# Designing a minibinder for a bacterial DUF3168 domain-containing protein

Target sequence: MKRIPLNALQKALLTYISTNENVPIYDYVPDTAKPPFMTIGAFTCKEAGTKYEDMVEVTVQLNIWSTYKGKFEINSIANRVIVLLQTKQINLSADAFAAIRQQVDFFEAYPEEETGYNGVISLVILIQNLQRSEN

Starting binder: MSRRIELEVVLKDGSRVLLIGNNIYYEDRRGRLYYLAPVTSPKNKRAELRGTARQLDRNGVDVSEALAVLRRV

Predicted starting complex, target first:
């Protein structure tokens, strides 16, 4: 794996979700933000390439933060975002990457004593580096 | 730096994820400390730390690529 797609993926996810969902998504939450909002959480990577194809499988945690008492709000937001993520593969071509496979793995909501609910959408994306042949 | 650990989660393999200030660290079983990332939401930093720990438990940890890298288990 010669290049790491994480910055390209973060940029593309922020753009795609913010364009199609009214609940804001942040890579850093400003002090003035109020729930509900979303953040892009940690990435995990696993090499998935061959001698001929430079690929990485990335797992992304998308967080939904809600202070609504109960799960209605967080489930509603999660449903909309999951539909978005399963409708269209993320476009990474501006940075010479391609999303080969993209799927939502799970959604879970965790009660948090002082913050309400934290929803986690786990997104798995197989990404190919398109710049491998220029050696 | 001698900042106090605000929250520690011990992973299934005996390694740890640490919240120190607004920063998330991973400590492997040999005691080596890795900086993973700043918290994204300071008001939710404890919840974020717990979520990071769950992700690392679920997917494994791979520190060889990036500061926020996990390996699939």
């Amino acid at each position: 794996m010669k290049r790491i797609p994480l910055n390209a993926l973060q940029k593309a996810l922020l753009t795609y979700i913010s364009t199609n969902e009214n609940v804001p998504i942040y890579d850093y939450v400003p002090d003035t933000a109020k729930p509900p909002f979303m953040t892009i959480g940690a990435f995990t990577c696993k090499e998935a390439g061959t001698k001929y194809e430079d690929m990485v499988e990335v797992t992304v945690q998308l967080n939904i933060w809600s202070t609504y008492k109960g799960k209605f709000e967080i489930n509603s937001i999660a449903n909309r975002v999951i539909v978005l993520l399963q409708t269209k593969q993320i476009n990474l071509s501006a940075d010479a990457f391609a999303a080969i496979r993209q799927q939502v793995d799970f959604f879970e909501a965790y009660p948090e004593e002082e913050t309400g609910y934290n929803g986690v959408i786990s997104l798995v994306i197989l990404i190919q580096n398109l710049q491998r042949s220029e050696n | 730096m001698s900042r106090r650990i605000e929250l520690e989660v011990v992973l299934k393999d005996g390694s740890r994820v640490l919240l120190i200030g607004n920063n998330i660290y991973y400590e492997d079983r040999r005691g080596r400390l890795y900086y993973l990332a700043p918290v994204t939401s300071p008001k939710n930093k404890r919840a974020e730390l717990r979520g990071t720990a769950r992700q690392l438990d679920r997917n494994g940890v791979d520190v060889s690529e990036a500061l926020a890298v996990l390996r699939r288990v």

All structures and binding outcomes here are computed predictions, not measurements.

## The helices and loops

On the binder's helix 1, Gln55 rests against target Gln61. What does Gln55Ala do?

Prediction: The variant ranks about level with the start, which remains the incumbent, the best design so far. Ala55 only grazes the target, while binder Leu36 gains contact with target Ala42. The glutamine apparently contributes little.

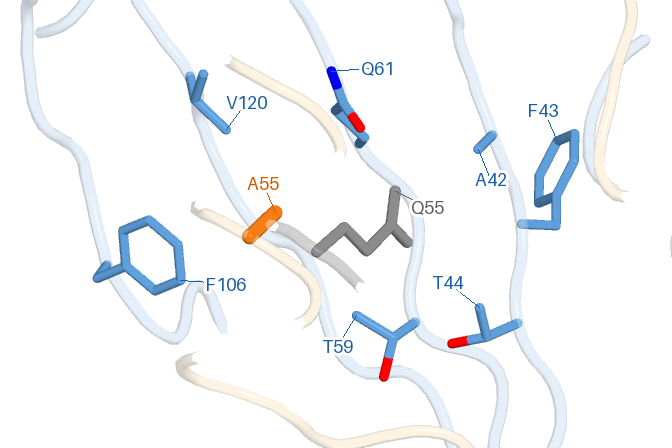
Gln55Ala, with the old side chain gray, the new one orange and target residues, including Gln61, Phe106 and Val120, blue. Each close-up shows one of several predicted models, with close polar atoms joined by dashes; the description keeps to bonds found in a majority of the models.

In helix 2, binder Val69 lies against target Cys45. How does Val69Glu fare?

Prediction: The ranking hardly moves. Glu69 makes no lasting contact, and binder Asn59 now meets target Thr59. The valine's contact seems dispensable.

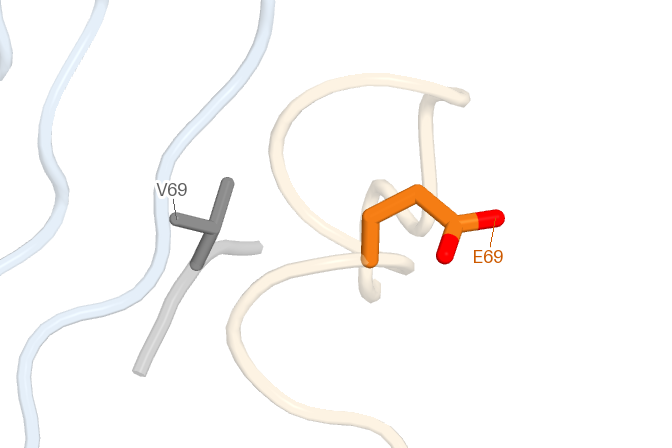
Val69Glu, with the old binder overlaid on the new pose and no target residue near enough to draw.

Binder Ala68 has no steady partner on the target. What about Ala68Ile?

Prediction: It ranks worse, and the binder cannot be placed with confidence. Extra bulk might disturb helix packing, but the contacts offer no explanation.

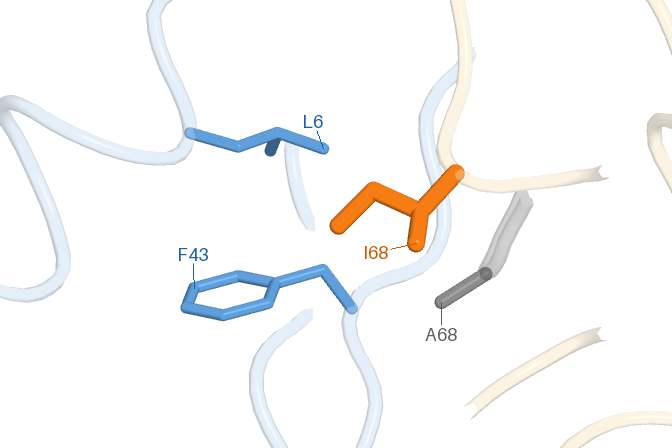
Ala68Ile overlaid on the earlier pose, near target Leu6 and Phe43.

In a binder loop, Val39 brushes target Tyr28. What follows from Val39Trp?

Prediction: This variant ranks far worse and has no reliable pose. Perhaps the loop cannot hold its shape around so large a ring.

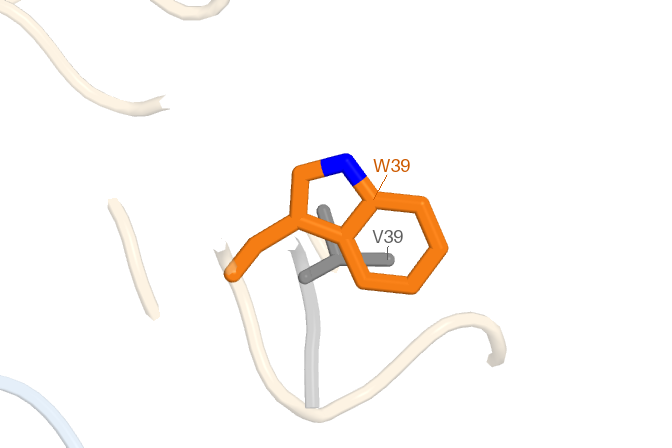
Val39Trp, with no target residue close enough to show.

Binder Leu70, in helix 2, lightly touches target Phe43 and Cys45. Does Leu70Gln matter?

Prediction: The rank is much the same, although the pose shifts. Gln70 skims target Thr44, and gains along helix 1 may offset contacts lost by the preceding loop.

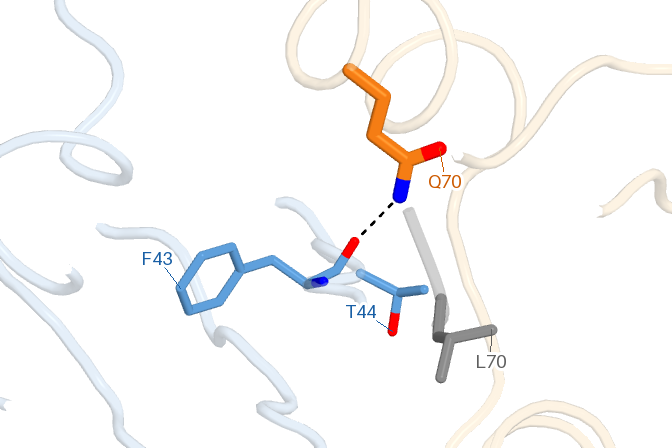
Leu70Gln near target Phe43 and Thr44, with the old binder overlaid on the new pose.

Between the binder's helices, Asp62 just reaches target Cys45. Where does Asp62Ile rank?

Prediction: Far worse, with no dependable pose. So faint a contact hardly explains this; aspartate often suits turns, and isoleucine may distort this one.

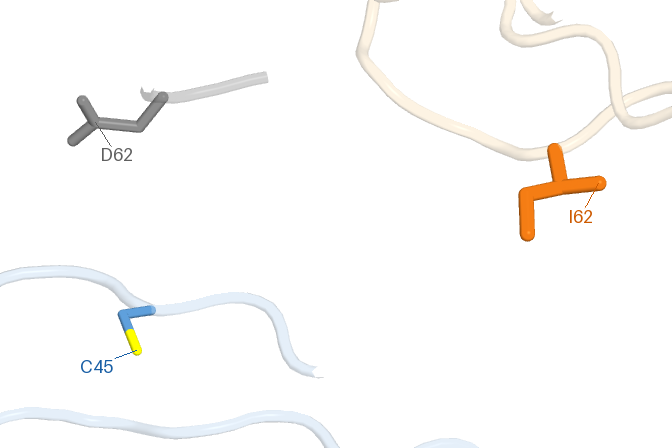
Asp62Ile overlaid on the earlier pose, near target Cys45.

## The loop before helix 1

Binder Lys43 hydrogen-bonds to the backbone of target Asp31. What happens with Lys43Ile?

Prediction: The variant ranks worse, and its placement is uncertain. Isoleucine's side chain cannot donate a hydrogen bond, which may cost the loop an anchor.

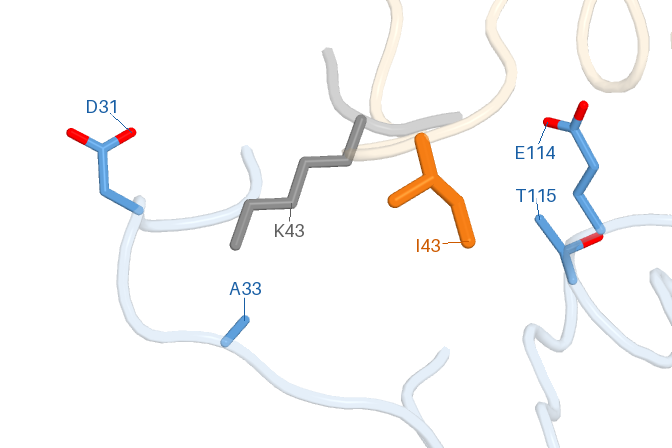
Lys43Ile with target Asp31, Ala33, Glu114 and Thr115.

Binder Ser41 sits against target Val29. How does Ser41Asn compare?

Prediction: It ranks far better and becomes the incumbent. Asn41 keeps the contact with target Val29 and adds Phe37 and Trp65. Elsewhere, binder Ala37 meets target Ala42, binder Gln55 meets target Ser122, and the backbone of binder Ala47 hydrogen-bonds to target Asn118. The longer side chain probably fills space beside the aromatic rings and helps seat the binder.

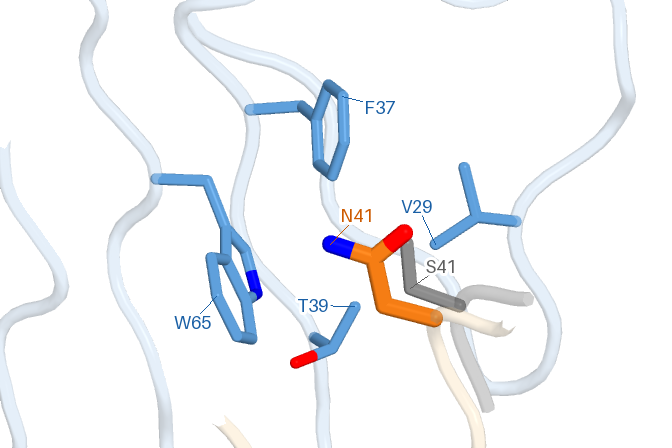
Ser41Asn among target Val29, Phe37, Thr39 and Trp65.

## Helix 1 and strand 4

With Asn41 in place, binder Gln55 touches target Thr59, Gln61, Phe106 and Ser122, hydrogen-bonding to the last. What does Gln55Trp do?

Prediction: The variant ranks better, and the mutation is carried forward. Trp55 spreads across target Ala42, Phe43, Thr44, Thr59, Val60, Gln61, Val120 and Ser122, retaining the serine hydrogen bond. Binder Leu36 and Thr52 gain packing and binder Arg54 forms a salt bridge with target Glu108, though the bond to target Asn118 disappears. The broad ring likely covers strand surface that neither glutamine nor alanine can.

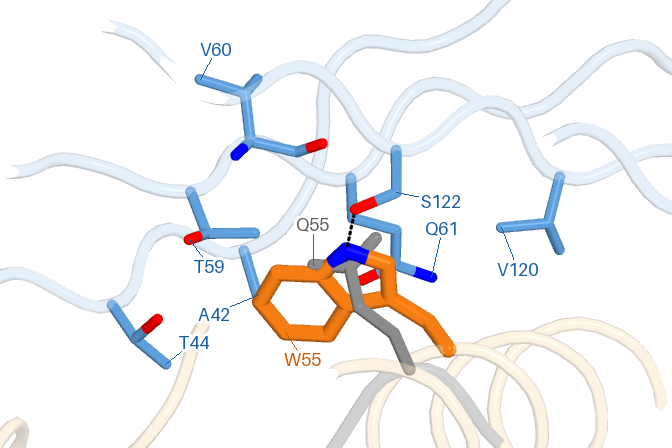
Gln55Trp with target residues including Ala42, Thr59, Gln61 and Ser122.

On strand 4, binder Leu36 now leans on target Ala42. How does Leu36Lys fare?

Prediction: It ranks worse. Lys36 finds no steady partner, suggesting that a charged side chain is a poor substitute at this small nonpolar contact.

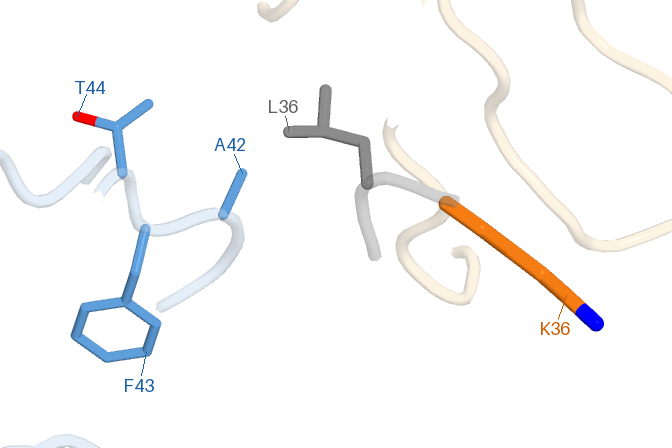
Leu36Lys near target Ala42, Phe43 and Thr44.

In helix 1, binder Asn59 grazes target Thr59, Asp105 and Phe106. What comes of Asn59Glu?

Prediction: The ranking is essentially unchanged, and the incumbent stays. Glu59 packs against target Thr59 and Phe106 and hydrogen-bonds to target Ser122, but repulsion from nearby target Asp105 may cancel those gains.

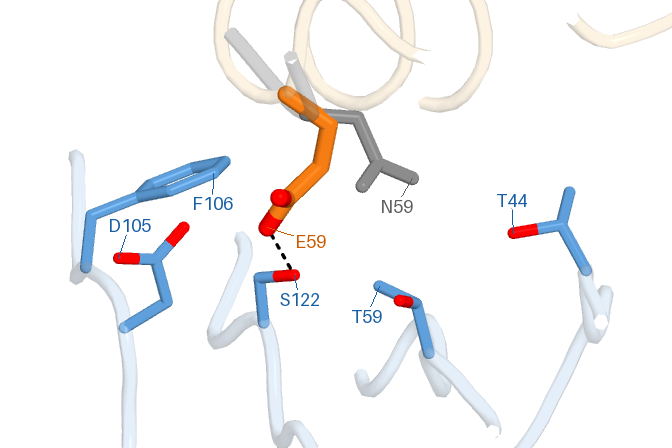
Asn59Glu with target Thr59, Asp105, Phe106 and Ser122.

Starting from that same loosely engaged asparagine, what about Asn59Ile?

Prediction: This one ranks better and takes over as incumbent. Ile59 settles against target Phe106, plausibly supplying hydrophobic contact without glutamate's charge penalty.

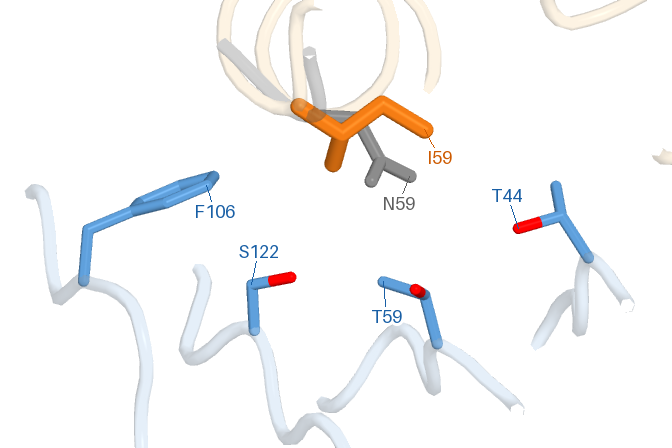
Asn59Ile with target Thr44, Thr59, Phe106 and Ser122.

Binder Thr52, on the same helix, both packs against and hydrogen-bonds to target Gln61. What is the effect of Thr52Leu?

Prediction: The variant ranks worse. Leu52 only skims target Ala42 and Gln61. Helix 1 gains polar contacts elsewhere, but binder Leu36, Ala37 and Thr40 each lose packing. Threonine's small size and hydroxyl probably fit this spot more closely.

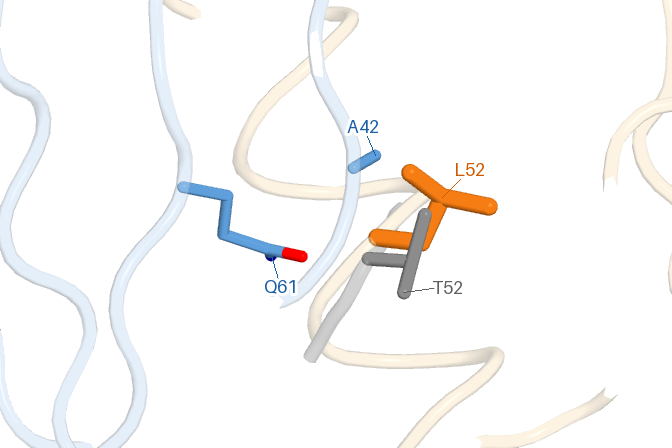
Thr52Leu beside target Ala42 and Gln61.

## The loop and its flanks

In the loop before helix 1, binder Asn44 contacts target Trp65 and Thr115. Does Asn44Lys change anything?

Prediction: It roughly ties with the incumbent and is not kept. Lys44 still touches target Trp65. Binder Arg50 switches its salt bridge from target Glu112 to Glu113, binder Ala47 leaves target Glu112, and binder Arg72 approaches the like-charged target Lys2. These rearrangements seem to have little net effect.

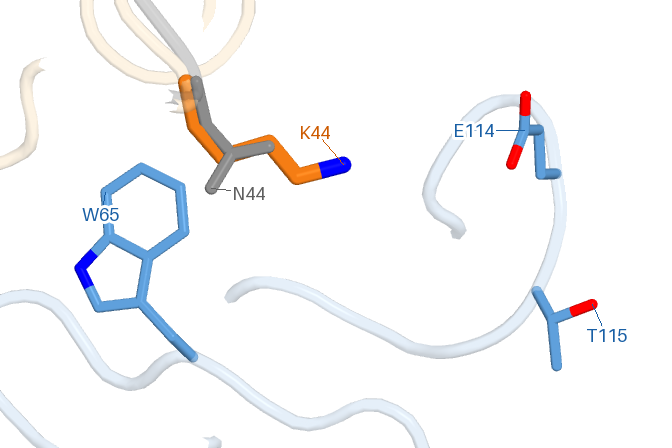
Asn44Lys near target Trp65, Glu114 and Thr115.

Back on strand 4, where binder Leu36 meets target Ala42, how does Leu36Ser rank?

Prediction: Worse, with a shifted pose. Ser36 holds no contact. Binder Trp55 picks up target Phe106, but binder Ala37 and Thr52 lose packing and Arg54 loses its salt bridge. As with lysine, the likely cause is the loss of leucine's nonpolar support.

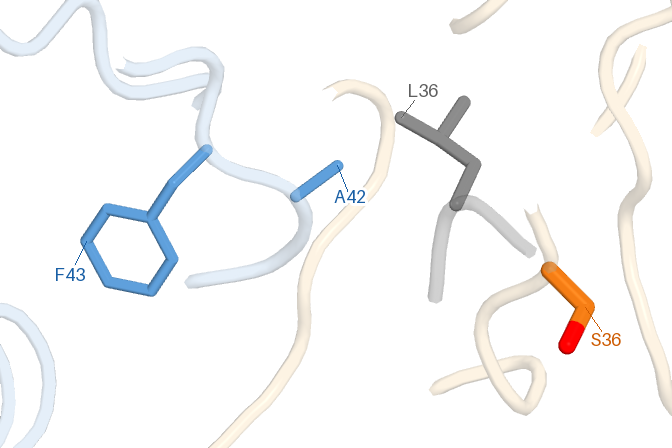
Leu36Ser near target Ala42 and Phe43.

Early in helix 1, binder Arg46 scarcely reaches target Glu114. What does Arg46Asn do?

Prediction: The rank holds about steady, leaving the incumbent in place. Asn46 makes the same marginal contact, so the positive charge appears unimportant here.

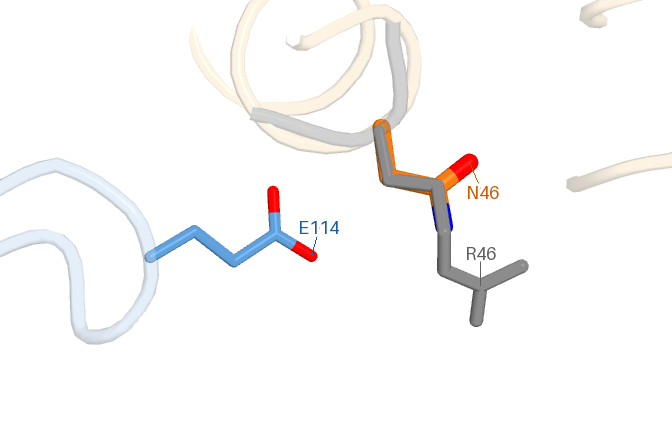
Arg46Asn beside target Glu114.

In the loop, binder Thr40 touches target Asp27 and Thr39 and shares a backbone-to-backbone hydrogen bond with target Val29. What happens with Thr40Trp?

Prediction: It ranks worse. Trp40 keeps the backbone bond, hydrogen-bonds to target Thr39 and lies across target Thr39, Gly41, Ala42 and Gln61, while binder Ile59 gains target Thr59. However, contact with target Asp27 goes, and binder Leu70 loses target Leu6 and Cys45. Accommodating the ring may pull helix 2 away.

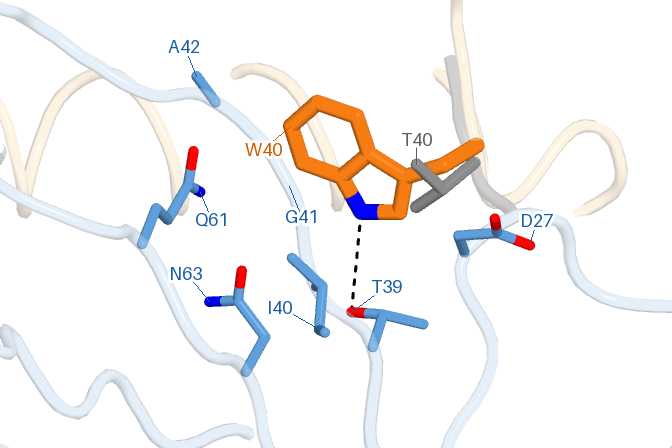
Thr40Trp with target residues including Asp27, Thr39, Gly41, Ala42 and Gln61.

## The whole interface

The best design combines Ser41Asn, Gln55Trp and Asn59Ile, and ranks far better than the start in predicted binding.

Final binder: MSRRIELEVVLKDGSRVLLIGNNIYYEDRRGRLYYLAPVTNPKNKRAELRGTARWLDRIGVDVSEALAVLRRV

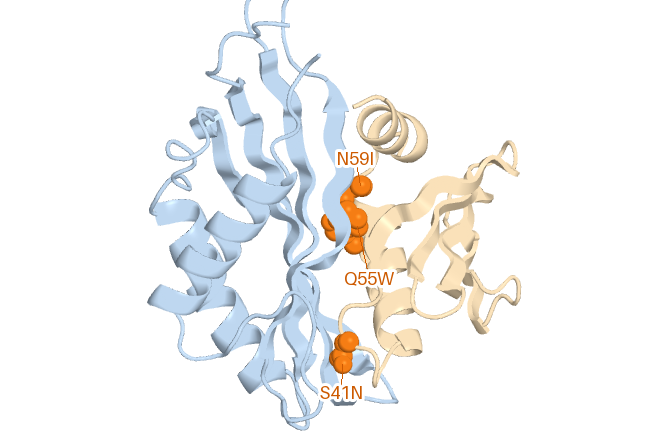
The final complex, with the target pale blue, the binder pale orange and side chains that differ from the start as orange spheres.

In the binder's loop, the predictions favor asparagine at 41, against target Val29, Phe37 and Trp65. Nearby, they prefer compact threonine at 40 and lysine at 43, which hydrogen-bonds to target Asp31.

Along helix 1, they favor a large aromatic at 55 to cover the target's strands, a hydrophobic side chain at 59 against target Phe106, and a small hydrogen-bonding one at 52 against target Gln61. Salt bridges join binder Arg50 to target Glu112 and Glu114, and binder Arg54 and Arg58 to target Glu108, although no variant tests these arginines. On strand 4, nonpolar leucine is preferred at 36.

Binder positions 44, 46, 69 and 70 tolerate the mutations tried. The predictions disfavor polar replacements at 36, tryptophan at 39 or 40, leucine at 52, and isoleucine at 43, 62 or 68. Added bulk appears to help only where it leaves the rest of the interface seated.